# A minibinder for KH homology domain-containing protein 1-like

Target, the eutherian KH homology domain-containing protein 1-like: MDIDGFNENAWWTLPENFDVPLVTFIDEAQEEHIFGHEDVYLRSIELHSNTLIQLERWFTASGQTRVTVVGPLRAKRWLMDMIRSVGSQQAYHQARGEKMLHRVQNQPLTKADLDNSFSMLAYIFGLILDMVFGF

Starting binder, 92 residues: SNPVNHLYFGALLALKDHGLKASPSITYDKALEVVSKYDSTDDKLLVLYDWLDDELTKMAKTASPEDKKGIKEVQKDLAKGKKDLKEEIAKQ

Folding the sequences together gives this model.
Amino acid sequence: MDIDGFNENAWWTLPENFDVPLVTFIDEAQEEHIFGHEDVYLRSIELHSNTLIQLERWFTASGQTRVTVVGPLRAKRWLMDMIRSVGSQQAYHQARGEKMLHRVQNQPLTKADLDNSFSMLAYIFGLILDMVFGF
Amino acid sequence: SNPVNHLYFGALLALKDHGLKASPSITYDKALEVVSKYDSTDDKLLVLYDWLDDELTKMAKTASPEDKKGIKEVQKDLAKGKKDLKEEIAKQ
């Protein structure tokens, strides 16, 4: 818990953290699972990830919620990965997403958490495969 | 950087610091629509300050006394930000 009120390292003091909002859509069951009943975990997730999340319920005719995330690039990408993983039909991805969700609900993300979610080596290896196999 | 985004999401963050949830009428799409009528960043920000204040006034009409206090504190911060912007414009 940050009781310092005037923390100069606050993510929202950097204008670039607002430049590219990331957007995804989730249904009511996913929203309750991720953010809790009546979004009770929303603020904890924001504080732990150094982001701001706007939820717009009933954005689509089918009742989906639009999720908009602003914040440091690695933090908002981490959140999008978590949200998509939790909603995945593949057991491996869903299990990974559940671990990420539990992590951010309960404690601040560390630099290692953010680094592990976005692996530069895995990204580079993907680019190499694309070049070799023409993907 | 995008000062329109900074003001819009900054206002949402200020509401959250007061334990408040923005009304459904406060959306990013609406903010972009409101500012789209103007070419200069200064004009976009001035009208965005005004639009946010108008939306918060609407929220306050149906808010509990406690929530009304938080809404008024955010409106006070917005008014200061708008005043500071006007002072910087006047220096040009």

The target's site combined nonpolar residues (Trp12, Pro15, Phe18, Pro21, Leu52, Val70) with polar ones (Asp19, Asp39, Arg43, Glu46, Gln54, Arg66). The binder met it with helix 1, the flanking loops and the start of helix 2. Every structure and outcome here was predicted by computer, with nothing measured in a laboratory.

## Helix 1 and its surroundings

The first mutant, p.His18Leu + p.Asp42Glu, changed residues in helices 1 and 3 that had no lasting contact with the target. Predicted affinity was far lower than the starting design's. No reliable complex emerged, a loss the contacts did not explain.

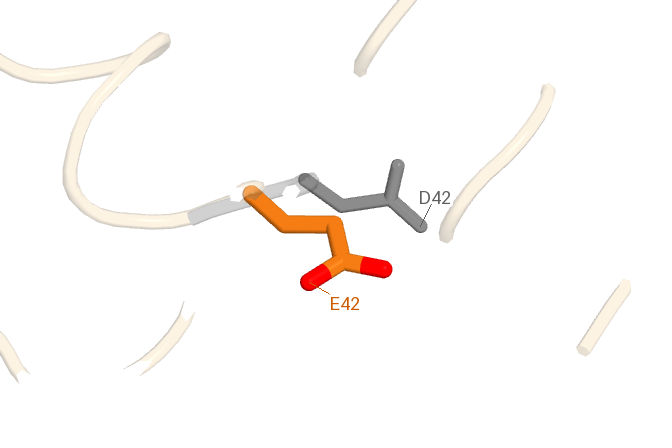
The p.Asp42Glu mutation, with the old side chain gray and the new orange; target residues, blue in close-ups, were too distant to appear. The close-ups each come from a single predicted structure, whose polar contacts are dashed; the text counts only contacts that most of the models share.

In p.Asn5Phe + p.Phe9Met, binder Asn5 had hydrogen-bonded to the backbone of target Phe18, while Phe9 had nestled among target Phe18, Pro21, Leu52, Thr68 and Val70. The pair greatly underperformed in silico. Its placement became uncertain, plausibly because a hydrogen bond and a well-seated ring vanished together.

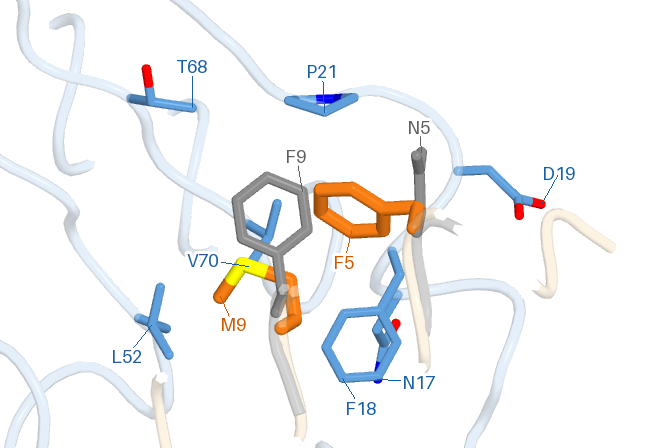
The p.Asn5Phe + p.Phe9Met mutant overlaid on the earlier pose, near target Phe18, Pro21 and Val70.

With p.His6Phe + p.Leu13Phe, phenylalanines replaced binder His6, which lay against target Pro15 and Phe18, and Leu13, which met target Trp12 and Leu52. This was predicted to diminish binding. Both rings kept those partners, so the contacts revealed no cause.

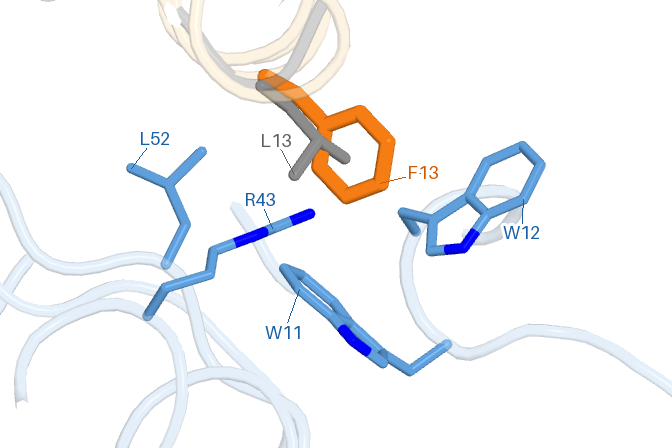
The p.Leu13Phe mutation beside target Trp11, Trp12, Arg43 and Leu52.

The mutant p.Lys16Asn + p.Lys21Asn + p.Asp29Glu altered residues in helix 1, the following loop and helix 2, salt-bridged respectively to target Glu46, Asp39 and Arg66. Predicted affinity was much lower, and no dependable arrangement was found. Neutral asparagines probably complemented the target's acids poorly, though no mutation was isolated.

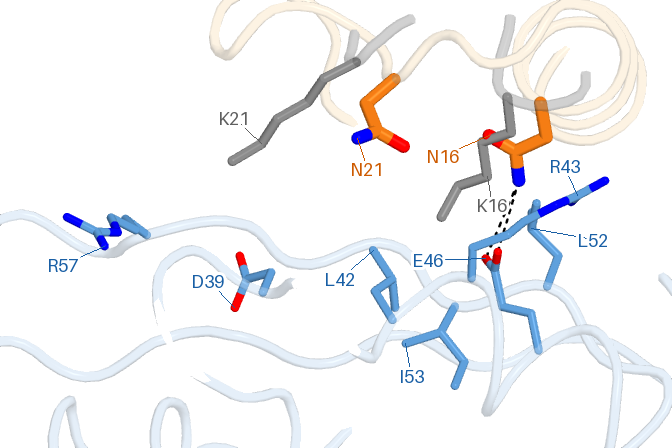
The p.Lys16Asn + p.Lys21Asn mutations near target Asp39, Arg43 and Glu46.

In p.Phe9Val + p.Leu13Glu, both original side chains had rested on the nonpolar surface around target Leu52. The mutant underperformed by a wide margin in silico and could not be placed with confidence. Valine may have underfilled the ring's space, while glutamate brought charge to a greasy patch. The starting design remained the running best.

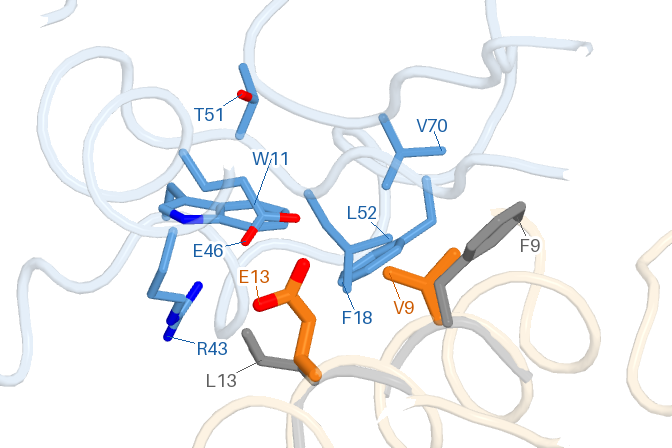
The p.Phe9Val + p.Leu13Glu mutant on the earlier pose, with target Phe18, Glu46 and Leu52.

## The rim near target Pro21 and Asp19

The pair p.Tyr28Leu + p.Asp84Glu replaced a helix 2 tyrosine lying against target Pro21 and a helix 4 aspartate with no steady target partner. Predicted affinity was higher, and this became the running best. Binder Leu28 only grazed target Pro21 and Gln54. The smaller residue may have eased the fit, but the two effects were not separated.

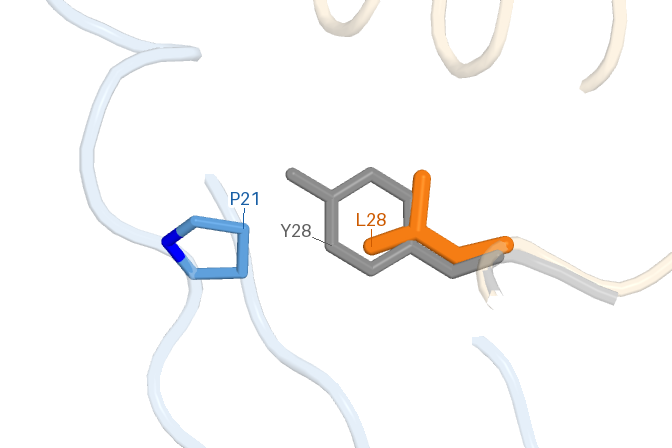
The p.Tyr28Leu mutation beside target Pro21.

In p.Asn2Ser + p.Ala11Phe + p.Asp17Asn, the backbone of binder Asn2, in the opening loop, had hydrogen-bonded to target Asp19. In helix 1, Ala11 had no regular target contact and Asp17 was salt-bridged to target Arg43. The mutant outperformed in silico, and all three mutations were carried forward. Binder Ser2 hydrogen-bonded to target Asp19, Asn17 to target Arg43, and His6 newly to the backbone of target Trp12. These polar contacts may together have seated the helix better.

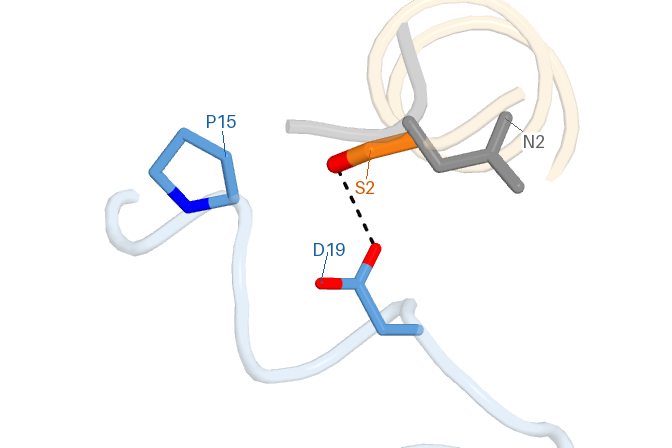
The p.Asn2Ser mutation near target Pro15 and Asp19.

## The surface between target Phe18 and Gln54

Next, p.Tyr8His + p.Leu13Phe changed two helix 1 residues, one hydrogen-bonded to target Gln54, the other resting on target Trp12 and Leu52. It was predicted to diminish binding sharply. Binder His8 scarcely reached Gln54, Phe13 added target Trp11, and His6 lost its hydrogen bond. Histidine was perhaps too short, and the bulkier ring may have shifted the helix.

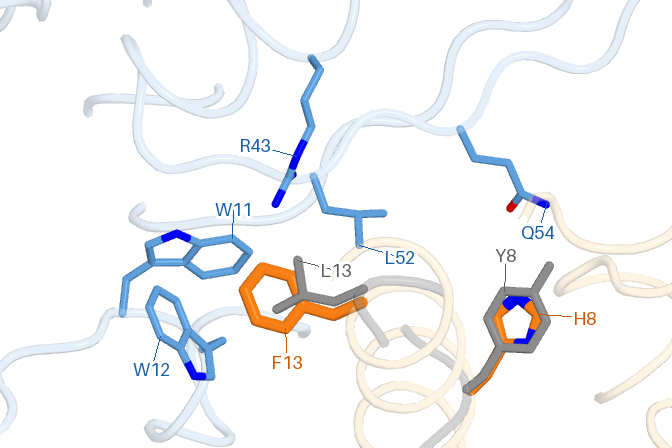
The p.Tyr8His + p.Leu13Phe mutant with target Trp11, Trp12, Leu52 and Gln54.

The mutant p.Tyr8Leu + p.Phe9Ser replaced the tyrosine bonded to target Gln54 and the ring covering target Phe18, Pro21, Thr68 and Val70. Predicted affinity was far lower, with no trustworthy binding mode. Leucine's side chain cannot hydrogen-bond and serine buries little surface, so both probably contributed.

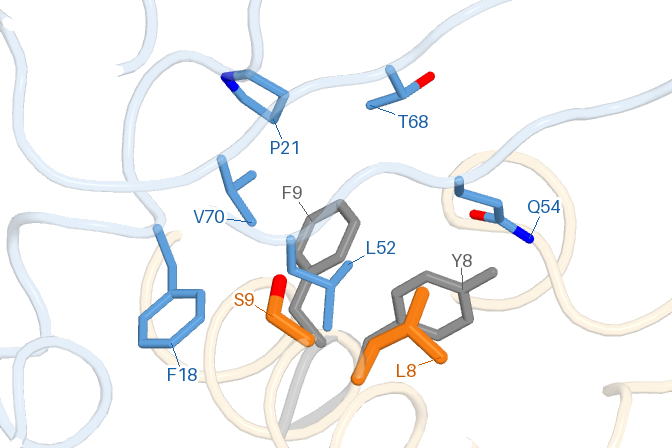
The p.Tyr8Leu + p.Phe9Ser mutant on the earlier pose, facing target Phe18, Gln54 and Val70.

In p.Asn5Leu + p.Phe9Met + p.Leu12Met, binder Asn5 and Phe9 had both engaged target Phe18, and Leu12 had leaned on target Leu52 and Gln54. The combination underperformed severely in silico, leaving the complex unresolved. Flexible methionines may have fitted less snugly, and leucine could not replace the amide's hydrogen bond.

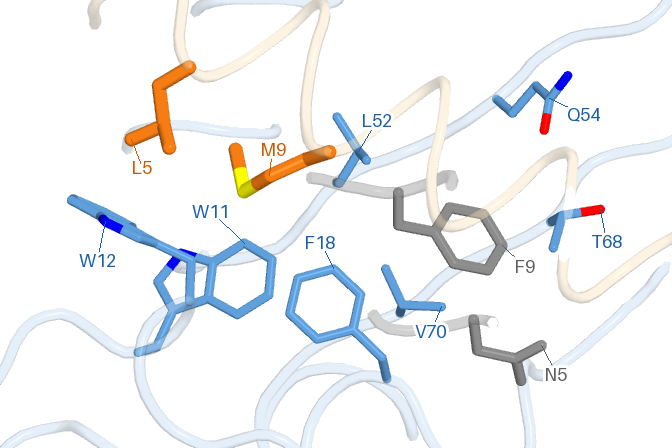
The p.Asn5Leu + p.Phe9Met mutations near target Phe18, Leu52 and Val70.

With p.Asn5Ser + p.Ile26Leu, the asparagine bonded to target Phe18 changed alongside a loop isoleucine whose backbone bonded to target Gln54. Predicted affinity was much lower. Both replacements merely brushed their partners, and binder His6, Leu12 and Thr27 lost contacts with target Trp12, Leu52 and Glu56 respectively, suggesting a widespread loosening.

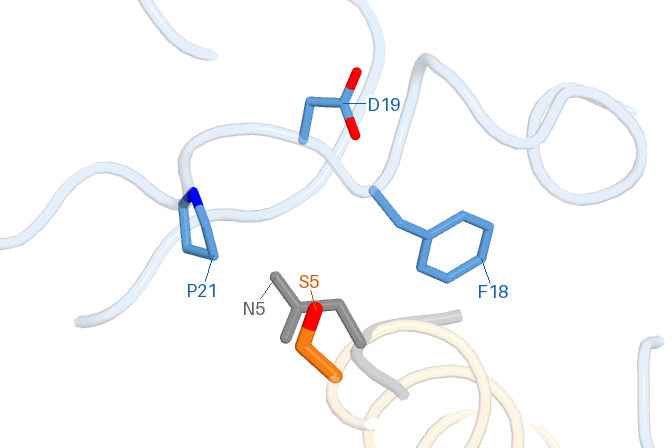
The p.Asn5Ser mutation beside target Phe18, Asp19 and Pro21.

## The Pro15 patch and the charged flank

In p.His6Phe + p.Asp77Glu, binder His6 had touched target Pro15 and Phe18 and bonded to the backbone of target Trp12. Asp77, in helix 4, had no stable target contact. The pair was predicted to boost binding and became the running best. Binder Phe6 lay across target Thr13, Pro15 and Phe18, where nonpolar burial apparently outweighed the lost bond. This cast suspicion on p.Leu13Phe in the earlier pairing, although the background differed.

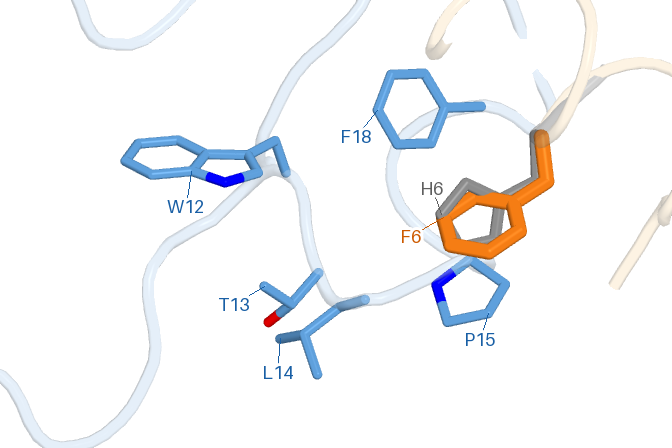
The p.His6Phe mutation among target Trp12, Thr13, Pro15 and Phe18.

The mutant p.Lys16Val + p.Thr27Arg replaced a lysine that paired with target Glu46, lay along Leu52 and bonded to the Ile53 backbone, plus a loop threonine touching target Glu56. It underperformed heavily in silico, without a credible docking. Valine could supply neither lysine's reach nor its charge, a likely but unisolated cause.

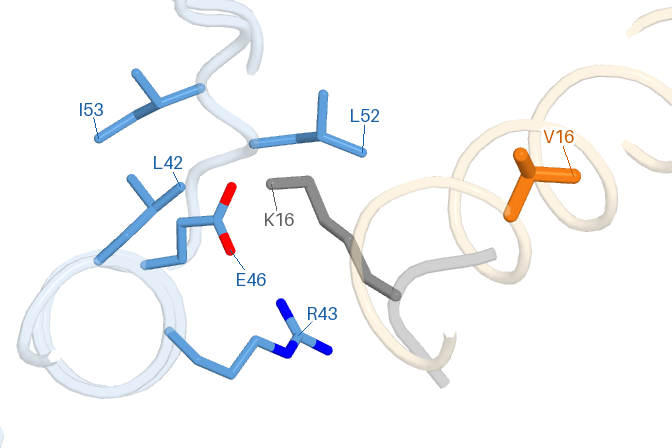
The p.Lys16Val mutation on the earlier pose, near target Glu46, Leu52 and Ile53.

In p.Phe6Ile + p.Leu28Met, binder Phe6 had covered target Thr13, Pro15 and Phe18, while Leu28 had skimmed target Pro21 and Gln54. Predicted affinity was far lower. Ile6 no longer reached target Thr13, and Met28 made no persistent contact. A flat ring probably suited the Pro15 patch better than a branched chain.

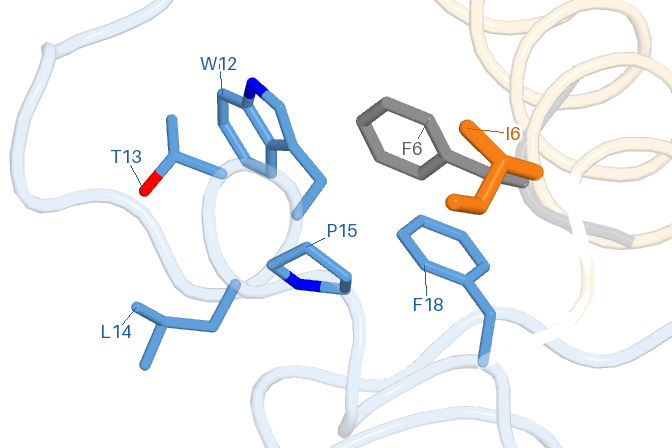
The p.Phe6Ile mutation against target Thr13, Pro15 and Phe18.

## The target's strand face

The combination p.Phe9Ser + p.Leu12Val + p.Lys21Asn altered the ring over target Thr68 and Val70, the leucine on target Leu52 and Gln54, and the lysine paired with target Asp39. It was predicted to diminish binding greatly. No convincing complex formed, presumably because nonpolar bulk and a salt bridge were removed at once.

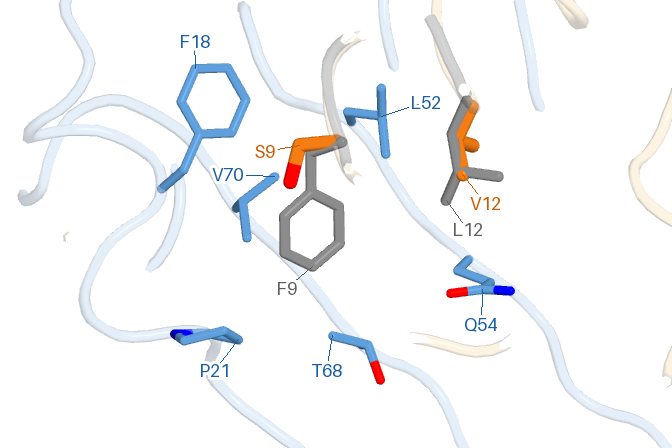
The p.Phe9Ser + p.Leu12Val mutations on the earlier pose, over target Leu52, Gln54 and Val70.

With p.Phe9Tyr + p.Leu12Phe, the same ring and leucine on the target's strands were enlarged. Predicted affinity was lower. Binder Tyr9 traded target Thr68 for Leu52 and Phe12 kept its partners, but Ile26 lost its bond to target Gln54 and Thr27 left target Glu56. Added bulk may have lifted that loop away.

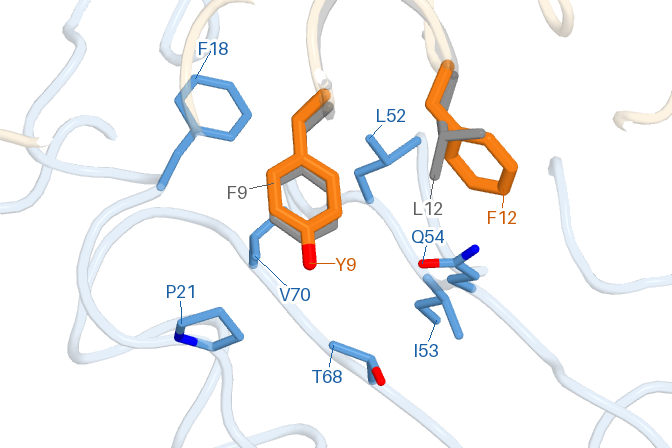
The p.Phe9Tyr + p.Leu12Phe mutant with target Phe18, Leu52, Gln54 and Thr68.

## The periphery

In helix 2, p.Leu28Phe + p.Leu32Gln changed one leucine that grazed target Pro21 and Gln54 and another with no consistent target partner. The mutant underperformed in silico. Binder Phe28 only brushed Gln54, and Gln32 gained no partner. The contacts explained little, though glutamine may have disturbed the binder's own packing.

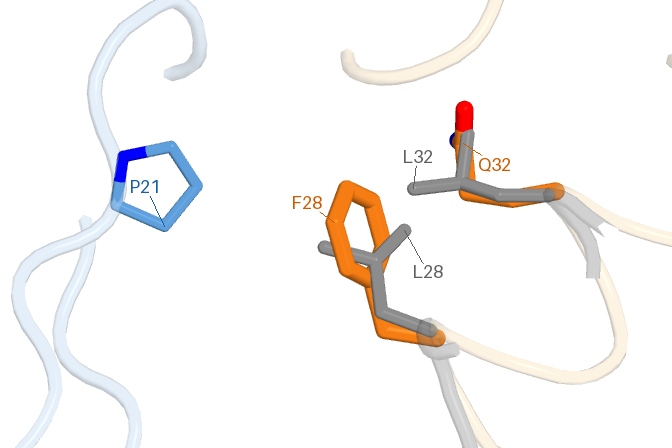
The p.Leu28Phe + p.Leu32Gln mutant near target Pro21.

The pair p.Ala14Glu + p.Met59Gln replaced residues in helices 1 and 3, neither in sustained contact with the target. Predicted affinity was much lower. The replacements gained no partners, yet binder Phe6 lost target Thr13 and Thr27 lost target Glu56. Polar side chains may have distorted the fold behind the interface.

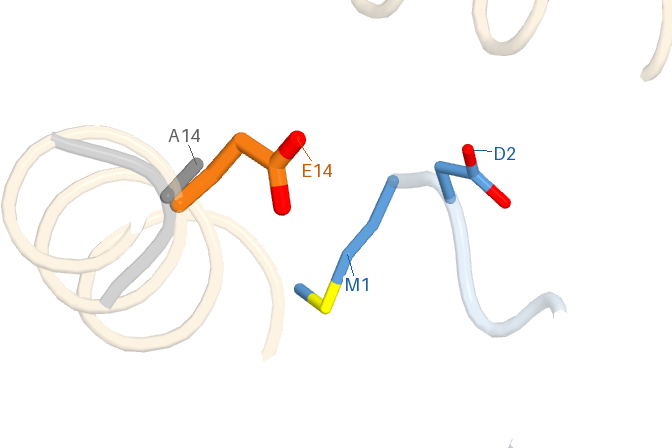
The p.Ala14Glu mutation with target Met1 and Asp2.

## The whole interface

The best design overall carried p.Asn2Ser + p.His6Phe + p.Ala11Phe + p.Asp17Asn + p.Tyr28Leu + p.Asp77Glu + p.Asp84Glu. Its interface was confidently modelled, and its predicted affinity was far higher than the starting design's.

Final binder: SSPVNFLYFGFLLALKNHGLKASPSITLDKALEVVSKYDSTDDKLLVLYDWLDDELTKMAKTASPEDKKGIKEVQKELAKGKKELKEEIAKQ

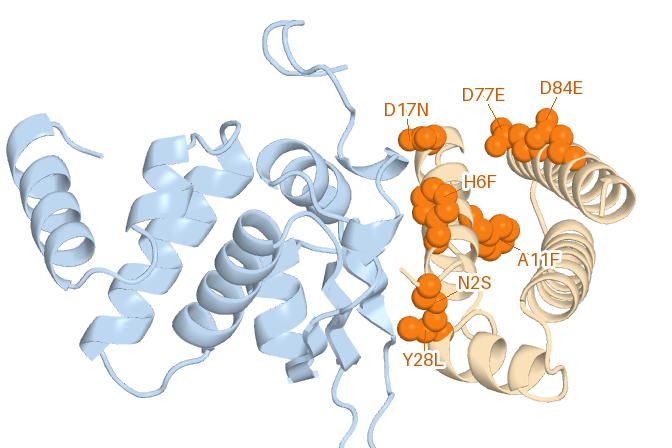
The final complex, with the target pale blue, the binder pale orange and side chains differing from the start as orange spheres.

The predictions favored a closely fitted nonpolar face on binder helix 1: phenylalanine at position 6 over target Pro15, phenylalanine at 9 between target Phe18 and Val70, and leucines at 12 and 13 against target Leu52. Around it, they favored polar groups of suitable reach: binder Asn5 to the target's Phe18 backbone, Tyr8 and the Ile26 backbone to target Gln54, and Lys16 and Lys21 to target Glu46 and Asp39. At the rim, the favored design paired binder Ser2, Asn17 and Asp29 with target Asp19, Arg43 and Arg66, and had leucine at 28.

Because mutations always came in groups, these preferences remained inferences. The predictions argued against replacing binder Phe9, resizing Leu12 or Leu13, neutralizing the interface lysines, changing the hydrogen-bonding side chains at 5 and 8, or putting polar residues into nonpolar positions behind the binding face.